Editing an antibody Fv against ribosomal protein bS20

The starting design was an antibody Fv set against bacterial small ribosomal subunit protein bS20, its heavy chain (HC) and light chain (LC) cradling a turn between two helices and the target's C-terminal end. All structures and binding outcomes here were computed predictions, not measurements.

Target: MANHKSALKRAKQNTIKQMRNRSYKTRLRNMVKKVNQAVEAQSVDEAKTILVETQSIIDKCASKGVIHKNTASRKISRLAKKVEALAG

Starting design: VH: EVQLLESGPELVRLGASVKVSCKASGYTFTKSAMYWVKQSHGKSLEWIGYISLSSGMASYNQKFKGKATLTVDKSSSTAFMHLNSLTSEDSAVYYCARSPFDYDTGRSEIYWGQGTSVTVSS VL: DIVMTQAAPSVPVTPGESVSISCRSSKSLVSKKGRNFLYWFLQRPGQSPQLLIYRASTRFSGVPDRFSGSGSGTAFTLRISKVEAEDVGVYYCMQSLQTPFTFGGGTKLDVK

Computed backbone of the complex, before any changes:
Amino acid sequence: MANHKSALKRAKQNTIKQMRNRSYKTRLRNMVKKVNQAVEAQSVDEAKTILVETQSIIDKCASKGVIHKNTASRKISRLAKKVEALAG
Amino acid sequence: EVQLLESGPELVRLGASVKVSCKASGYTFTKSAMYWVKQSHGKSLEWIGYISLSSGMASYNQKFKGKATLTVDKSSSTAFMHLNSLTSEDSAVYYCARSPFDYDTGRSEIYWGQGTSVTVSS
Amino acid sequence: DIVMTQAAPSVPVTPGESVSISCRSSKSLVSKKGRNFLYWFLQRPGQSPQLLIYRASTRFSGVPDRFSGSGSGTAFTLRISKVEAEDVGVYYCMQSLQTPFTFGGGTKLDVK
Repeated sequence: MANHKSALKRAKQNTIKQMRNRSYKTRLRNMVKKVNQAVEAQSVDEAKTILVETQSIIDKCASKGVIHKNTASRKISRLAKKVEALAG
Repeated sequence: EVQLLESGPELVRLGASVKVSCKASGYTFTKSAMYWVKQSHGKSLEWIGYISLSSGMASYNQKFKGKATLTVDKSSSTAFMHLNSLTSEDSAVYYCARSPFDYDTGRSEIYWGQGTSVTVSS
Repeated sequence: DIVMTQAAPSVPVTPGESVSISCRSSKSLVSKKGRNFLYWFLQRPGQSPQLLIYRASTRFSGVPDRFSGSGSGTAFTLRISKVEAEDVGVYYCMQSLQTPFTFGGGTKLDVK
């Protein structure tokens, strides 16, 4: 009976973790979209501000294992290049 | 070539609403943003904000928050600006403008619609 | 907001002469790498604005080379050499460094 309650607790914790990871991925996807939209509009100040927030989220996703560190590094680099091309 | 065709002149009553359209052609609609600009008679130009044509996300000049709402219909390649609670100060010519950006060259050009005259009558 | 000032509301000119139109910004518009976030537009009577110059000094495609832009940071000049009758209209500068984007008050070129 203790093994049954422990298995149920682990299943619940796994579900909570999966929902958290989906929330981080959704937030990251939305922030990347916002950087790209600001670049499309040539809004230099908005693009820079949103990039800083997006870099923070990418770093969090990497530290929590939501994405791999190499993937995080590539995402940051690609976004920074777009913003740099805009901002000069 | 980029072409922006705005809707025709509007004569509207005080307190009413109006919706101005701007149809884009000749370029990939979803690869740039649409700006909106107000020009009151005898006055300079005021930037209202922009809407991303790919996402429909808008950003506004604080002066126009609550007055203007920007939307896009990708299927018709048309951007819209809705003005609410019209007053005589809203009488103006409203332009849409488009600014594609070339990442390789850093070229940032601006193309303008022909303008939509909005006249608010008492 | 960045305030854009065109001190002269109008400038009279005789065809064939040269003219300069000034624009000042309340804040520097130049990036670390020397890019200036400044546009010049012409609005001919009864028409929408049209782009002349971007990045303070780069002519838009099809704009005659008698139009030239100069300046950096907070002070900018549009020069029109050998003015033609078709150059009549109101000239606006606009900054695109910071939202909201803002325009100068305009300078009317009055071709005699």

Numbering is sequential along each chain, and residues without HC or LC belong to the target. The second HC loop met Gln37, Glu40, Ala41 and Glu46, while the third reached Gln42 and the last helix. The LC covered Val44, Asp45 and the terminal residues. Each round edited the template, the best design so far.

Round 1 combined HC Y50W, HC F101A and LC F37I, and the modelled interface was likely worse than the template's. The tryptophan reached more of the helix around Ala38, but HC Ala101 touched Glu40 instead of Gln42, Ala85 and Leu86, and LC Ile37 lost Ala87. Removing two phenyl rings probably left the last helix poorly covered.

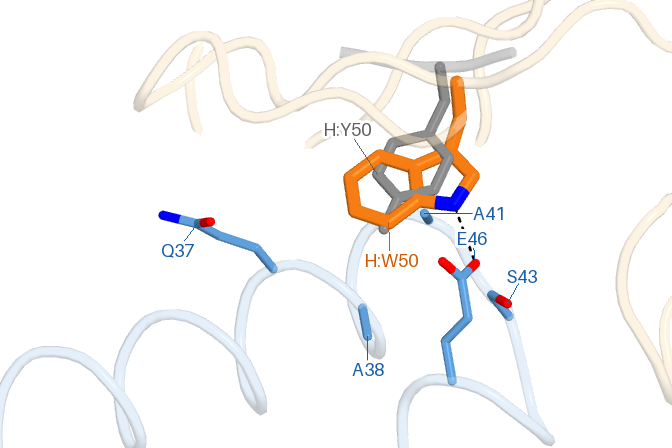
HC Y50W, with the old side chain gray, the new orange, and target Gln37, Ala38, Ala41 and Glu46 blue. Each close-up shows one of several predicted models, with close polar atoms joined by dashes; only those that persist from model to model count as bonds in the text.

Should the binder carry HC S99I, HC S108Y and LC S96D, round 2 predicted, its affinity would fall. HC Ile99 lost the serine's hydrogen bonds to Gln42, while the other two positions still only grazed the target. HC Phe101 also left Ala85 and Leu86, suggesting that added bulk displaced its loop.

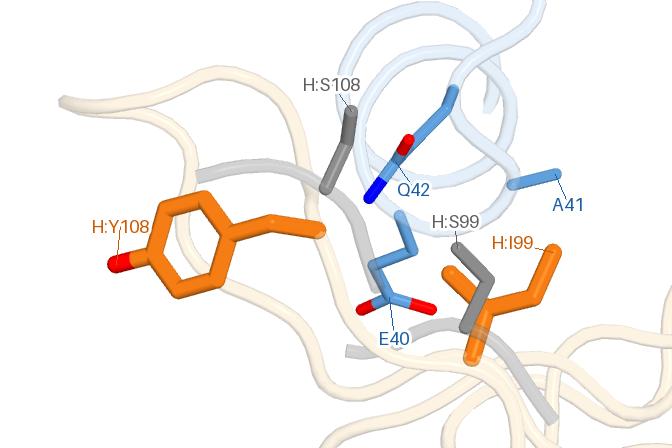
HC S99I and HC S108Y beside Glu40, Ala41 and Gln42.

With HC Y50W alone in round 3, the binder appeared to bind more tightly in the model, and this became the template. The larger ring kept a hydrogen bond to Glu46 and spread from Ala41 onto Gln37, Ala38 and Glu46, apparently outweighing lost bonds from HC Ser52 and HC Ser54 to Glu40. This implicated one or both phenylalanine edits in round 1.

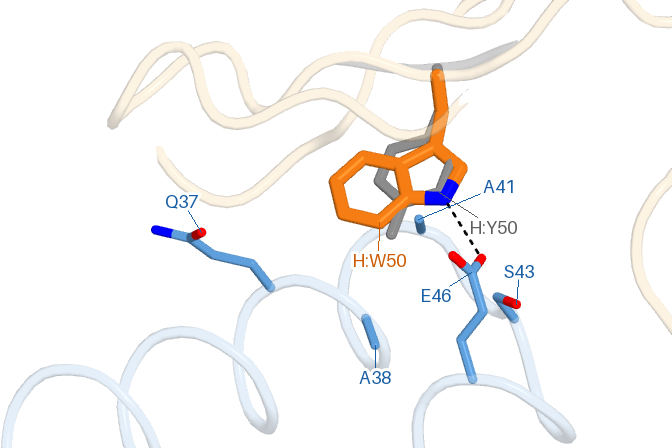
HC Y50W beside Gln37, Ala38, Ala41 and Glu46.

Round 4 made HC W50Y, HC M57L and LC S96N; the computed interface was likely better, and all three were kept. The restored tyrosine covered less, but the serine bonds to Glu40 returned. HC Leu57 held Gln37 and released Lys34. LC Asn96 hydrogen-bonded to the backbones of Gln42 and Val44, residues the serine had only brushed. Turns expose backbone groups that suit an amide, a plausible explanation, though this edit was not isolated.

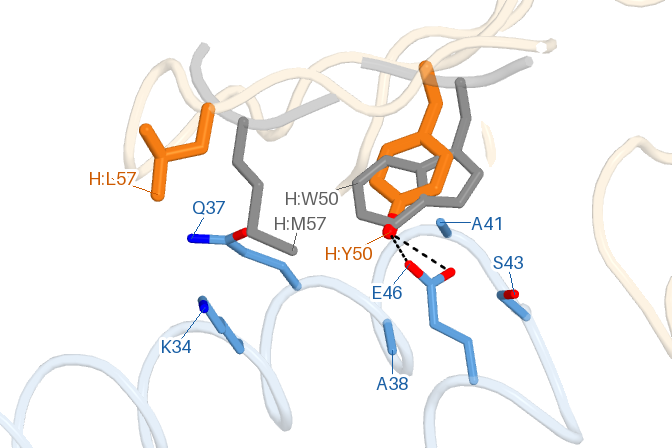
HC W50Y and HC M57L beside Lys34, Gln37, Ala41 and Glu46.

Should the binder carry HC Y35M, as in round 5, its predicted affinity would hold about steady, so the template stayed. Tyrosine had rested on Ala41 and bonded to its backbone, whereas methionine made no lasting contact. New packing by HC Ala33 on Glu40 and HC Tyr103 on Val39 may have compensated.

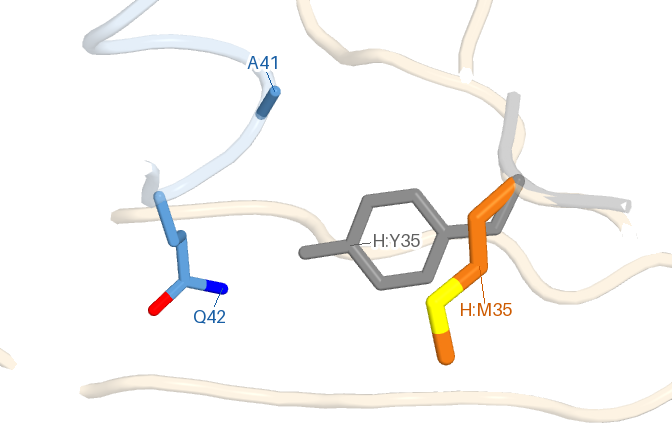
HC Y35M beside Ala41 and Gln42.

With LC T99N in round 6, the modelled binder appeared to hold about as tightly, and the edit was set aside. Threonine had only skimmed Ser43 and Glu46, and asparagine found no stable partner, so there was probably little to lose.

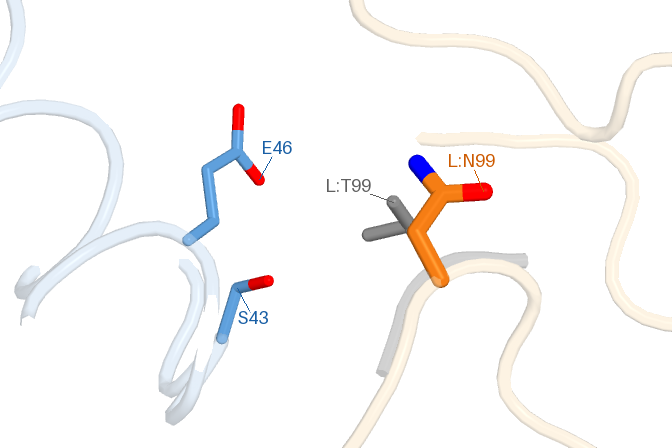
LC T99N beside Ser43 and Glu46.

Round 7 paired HC S99G with HC F101L, and the predicted interface was likely far worse than the template's. The serine had bonded to Glu40 and Gln42, and the phenylalanine had lain across Val39, Gln42, Ala85 and Leu86. Neither replacement maintained contact. Glycine may have loosened the loop while leucine failed to span the ring's surface, but their effects could not be separated.

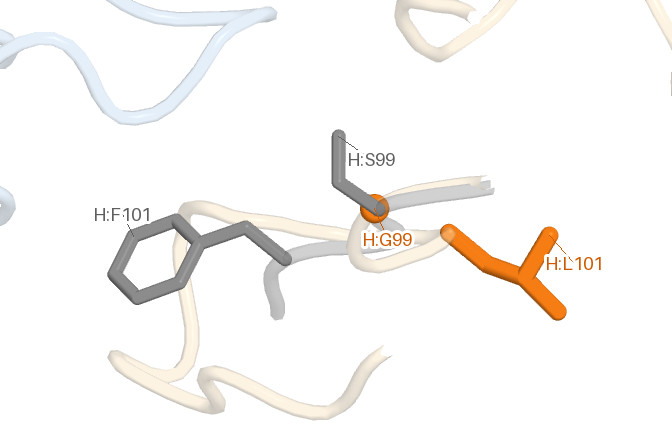
HC F101L and HC S99G, with the old binder laid onto the new pose and no target residue close enough to draw.

Should the binder carry HC P100R and LC R35I, round 8 predicted, its affinity would rise, and both entered the template. HC Arg100 kept the proline's backbone bond to Gln42. LC Ile35 gave up bonds to the Ala85 and Leu86 backbones, but LC Arg55 gained one to the Leu86 backbone, and HC Ser99 bonded to Gln42 through its side chain instead of its backbone. Neither new side chain gripped the target, so the benefit was probably indirect.

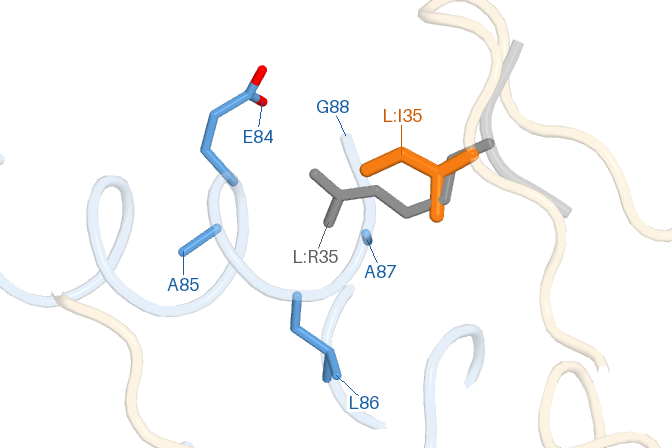
LC R35I beside Ala85, Leu86, Ala87 and Gly88.

For LC F101L in round 9, the computed interface was likely equal to that of the template, which was retained. Leucine lost the ring's contact with Ser43, perhaps offset by HC Tyr50 settling against Glu46 and LC Gln98 against Asp45.

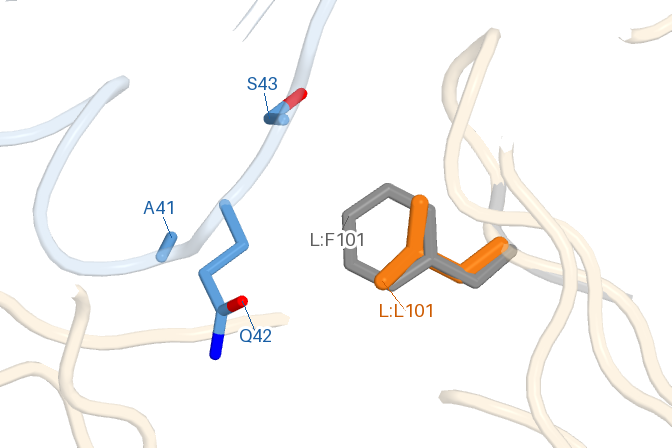
LC F101L beside Ala41, Gln42 and Ser43.

With HC K31H and HC Y35L in round 10, predicted binding appeared about as tight, and neither was kept. HC position 31 remained at the fringe of Glu40. HC Leu35 lost the hydrogen bond to Ala41 and scarcely reached it, again suggesting that the tyrosine was dispensable.

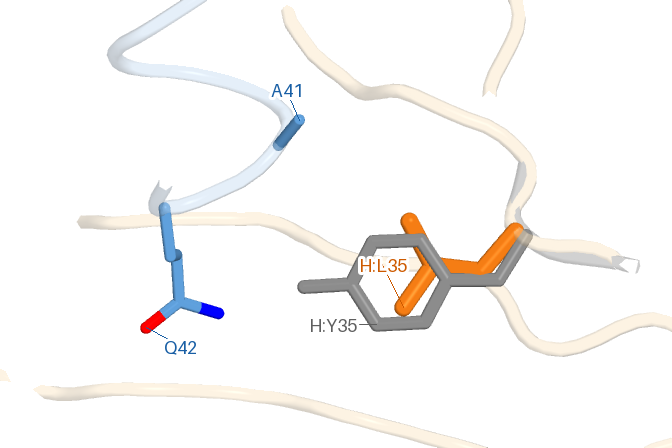
HC Y35L beside Ala41 and Gln42.

Should the binder carry HC K31T, as in round 11, its expected affinity would hold roughly steady, leaving the template unchanged. Like lysine, threonine hardly met Glu40. HC Ser54 lost its bond to that glutamate at no evident cost.

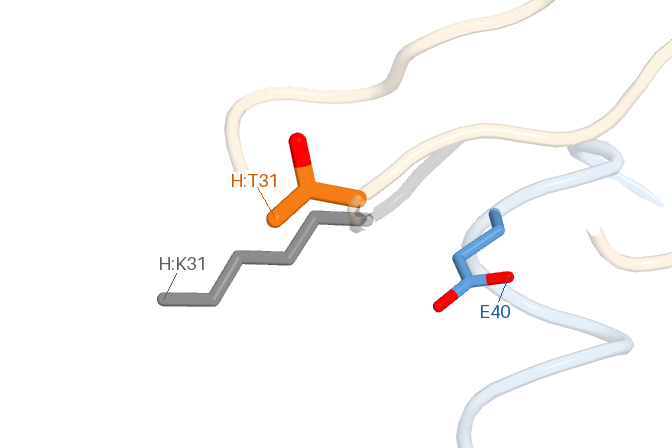
HC K31T beside Glu40.

With HC Y103E in round 12, the binder appeared about as tight in the model, so tyrosine stayed. Both side chains lay against Lys82. Despite the opposite charges, no salt bridge emerged, which may explain the lack of gain.

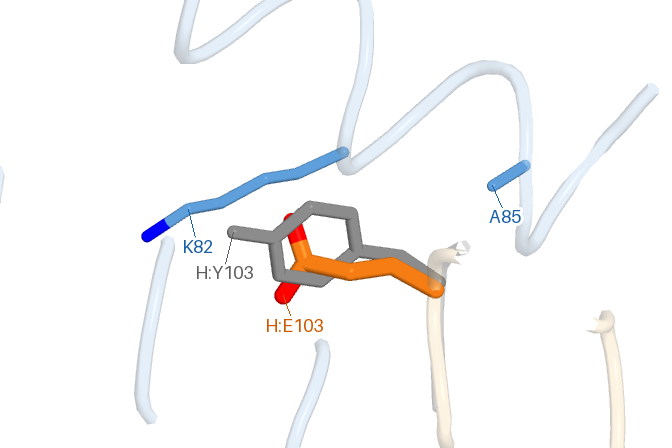
HC Y103E beside Lys82 and Ala85.

For HC Y35Q in round 13, the modelled interface likely matched the template's, and the edit was not adopted. Glutamine preserved the bond to the Ala41 backbone without the ring's packing. Since methionine and leucine had fared similarly without that bond, it seemed to contribute little.

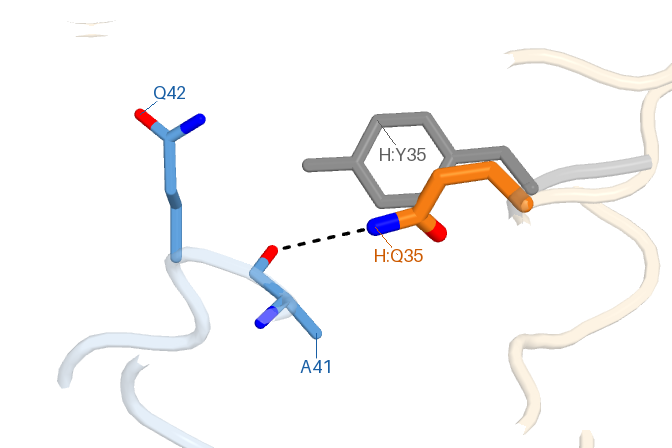
HC Y35Q beside Ala41 and Gln42.

Should the binder carry HC Y103N and LC L97D, round 14 predicted, its affinity would stay about level, so the template stood. HC Asn103 still touched Lys82. LC Asp97 lost the leucine's packing against Val44 and Asp45 but kept the backbone-to-backbone bond with Asp45, a kind of contact that many side chains can support.

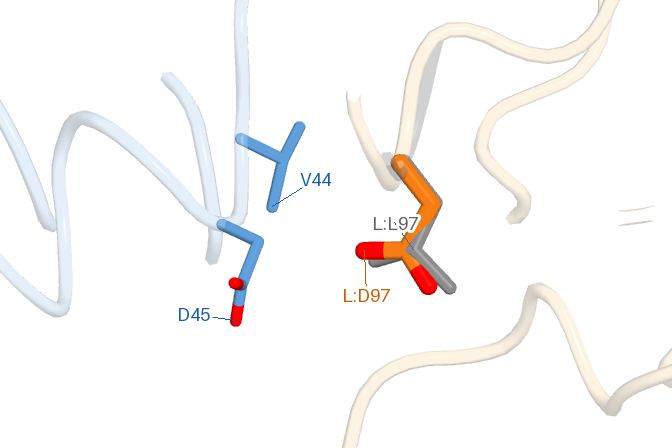
LC L97D beside Val44 and Asp45.

With LC K33L, LC Y39P and LC F101Y in round 15, the binder was predicted to bind far less tightly. LC Leu33 lost the salt bridge to Glu84, and LC Pro39 lost the hydrogen bond to Gln42. Proline may also have distorted its strand. LC Tyr101 added hydrogen bonds to Ser43, which did not rescue the combination.

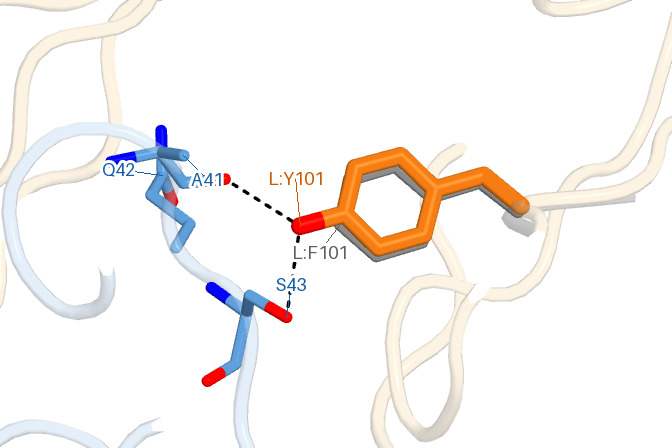
LC F101Y beside Ala41, Gln42 and Ser43.

The best design was the template from round 8, carrying HC M57L, HC P100R, LC R35I and LC S96N. Its interface was confidently predicted and ranked far above the starting one.

Final design: VH: EVQLLESGPELVRLGASVKVSCKASGYTFTKSAMYWVKQSHGKSLEWIGYISLSSGLASYNQKFKGKATLTVDKSSSTAFMHLNSLTSEDSAVYYCARSRFDYDTGRSEIYWGQGTSVTVSS VL: DIVMTQAAPSVPVTPGESVSISCRSSKSLVSKKGINFLYWFLQRPGQSPQLLIYRASTRFSGVPDRFSGSGSGTAFTLRISKVEAEDVGVYYCMQNLQTPFTFGGGTKLDVK

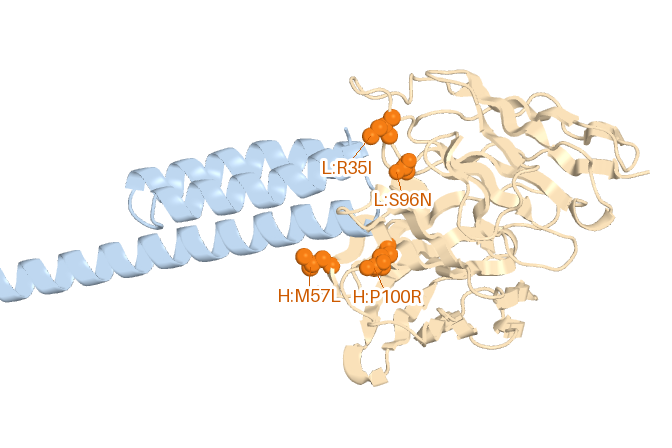
The final complex, with the target pale blue, the binder pale orange and side chains changed from the start as orange spheres.

The predictions favored a binder that surrounded the Gln42 turn with hydrogen-bonding groups: small serines at HC 99 and 108, tyrosine at LC 39 and asparagine at LC 96. At the last helix, they favored HC Phe101 across Ala85 and Leu86, LC Phe37 against Ala87, LC Lys33 opposite Glu84, and an arginine, finally LC Arg55, bonding to the backbone. HC 50 suited an aromatic residue able to bond to Glu46. HC Leu57, HC Arg100 and LC Ile35, like LC Asn96, were supported only in combination.

HC 31, 35 and 103 and LC 97, 99 and 101 tolerated substitution without predicted gain. The changes to avoid, all seen only in grouped edits, were shrinking HC Phe101 or LC Phe37, replacing HC Ser99 with glycine or a bulky hydrophobe, removing the LC Lys33 charge, and putting proline at LC 39.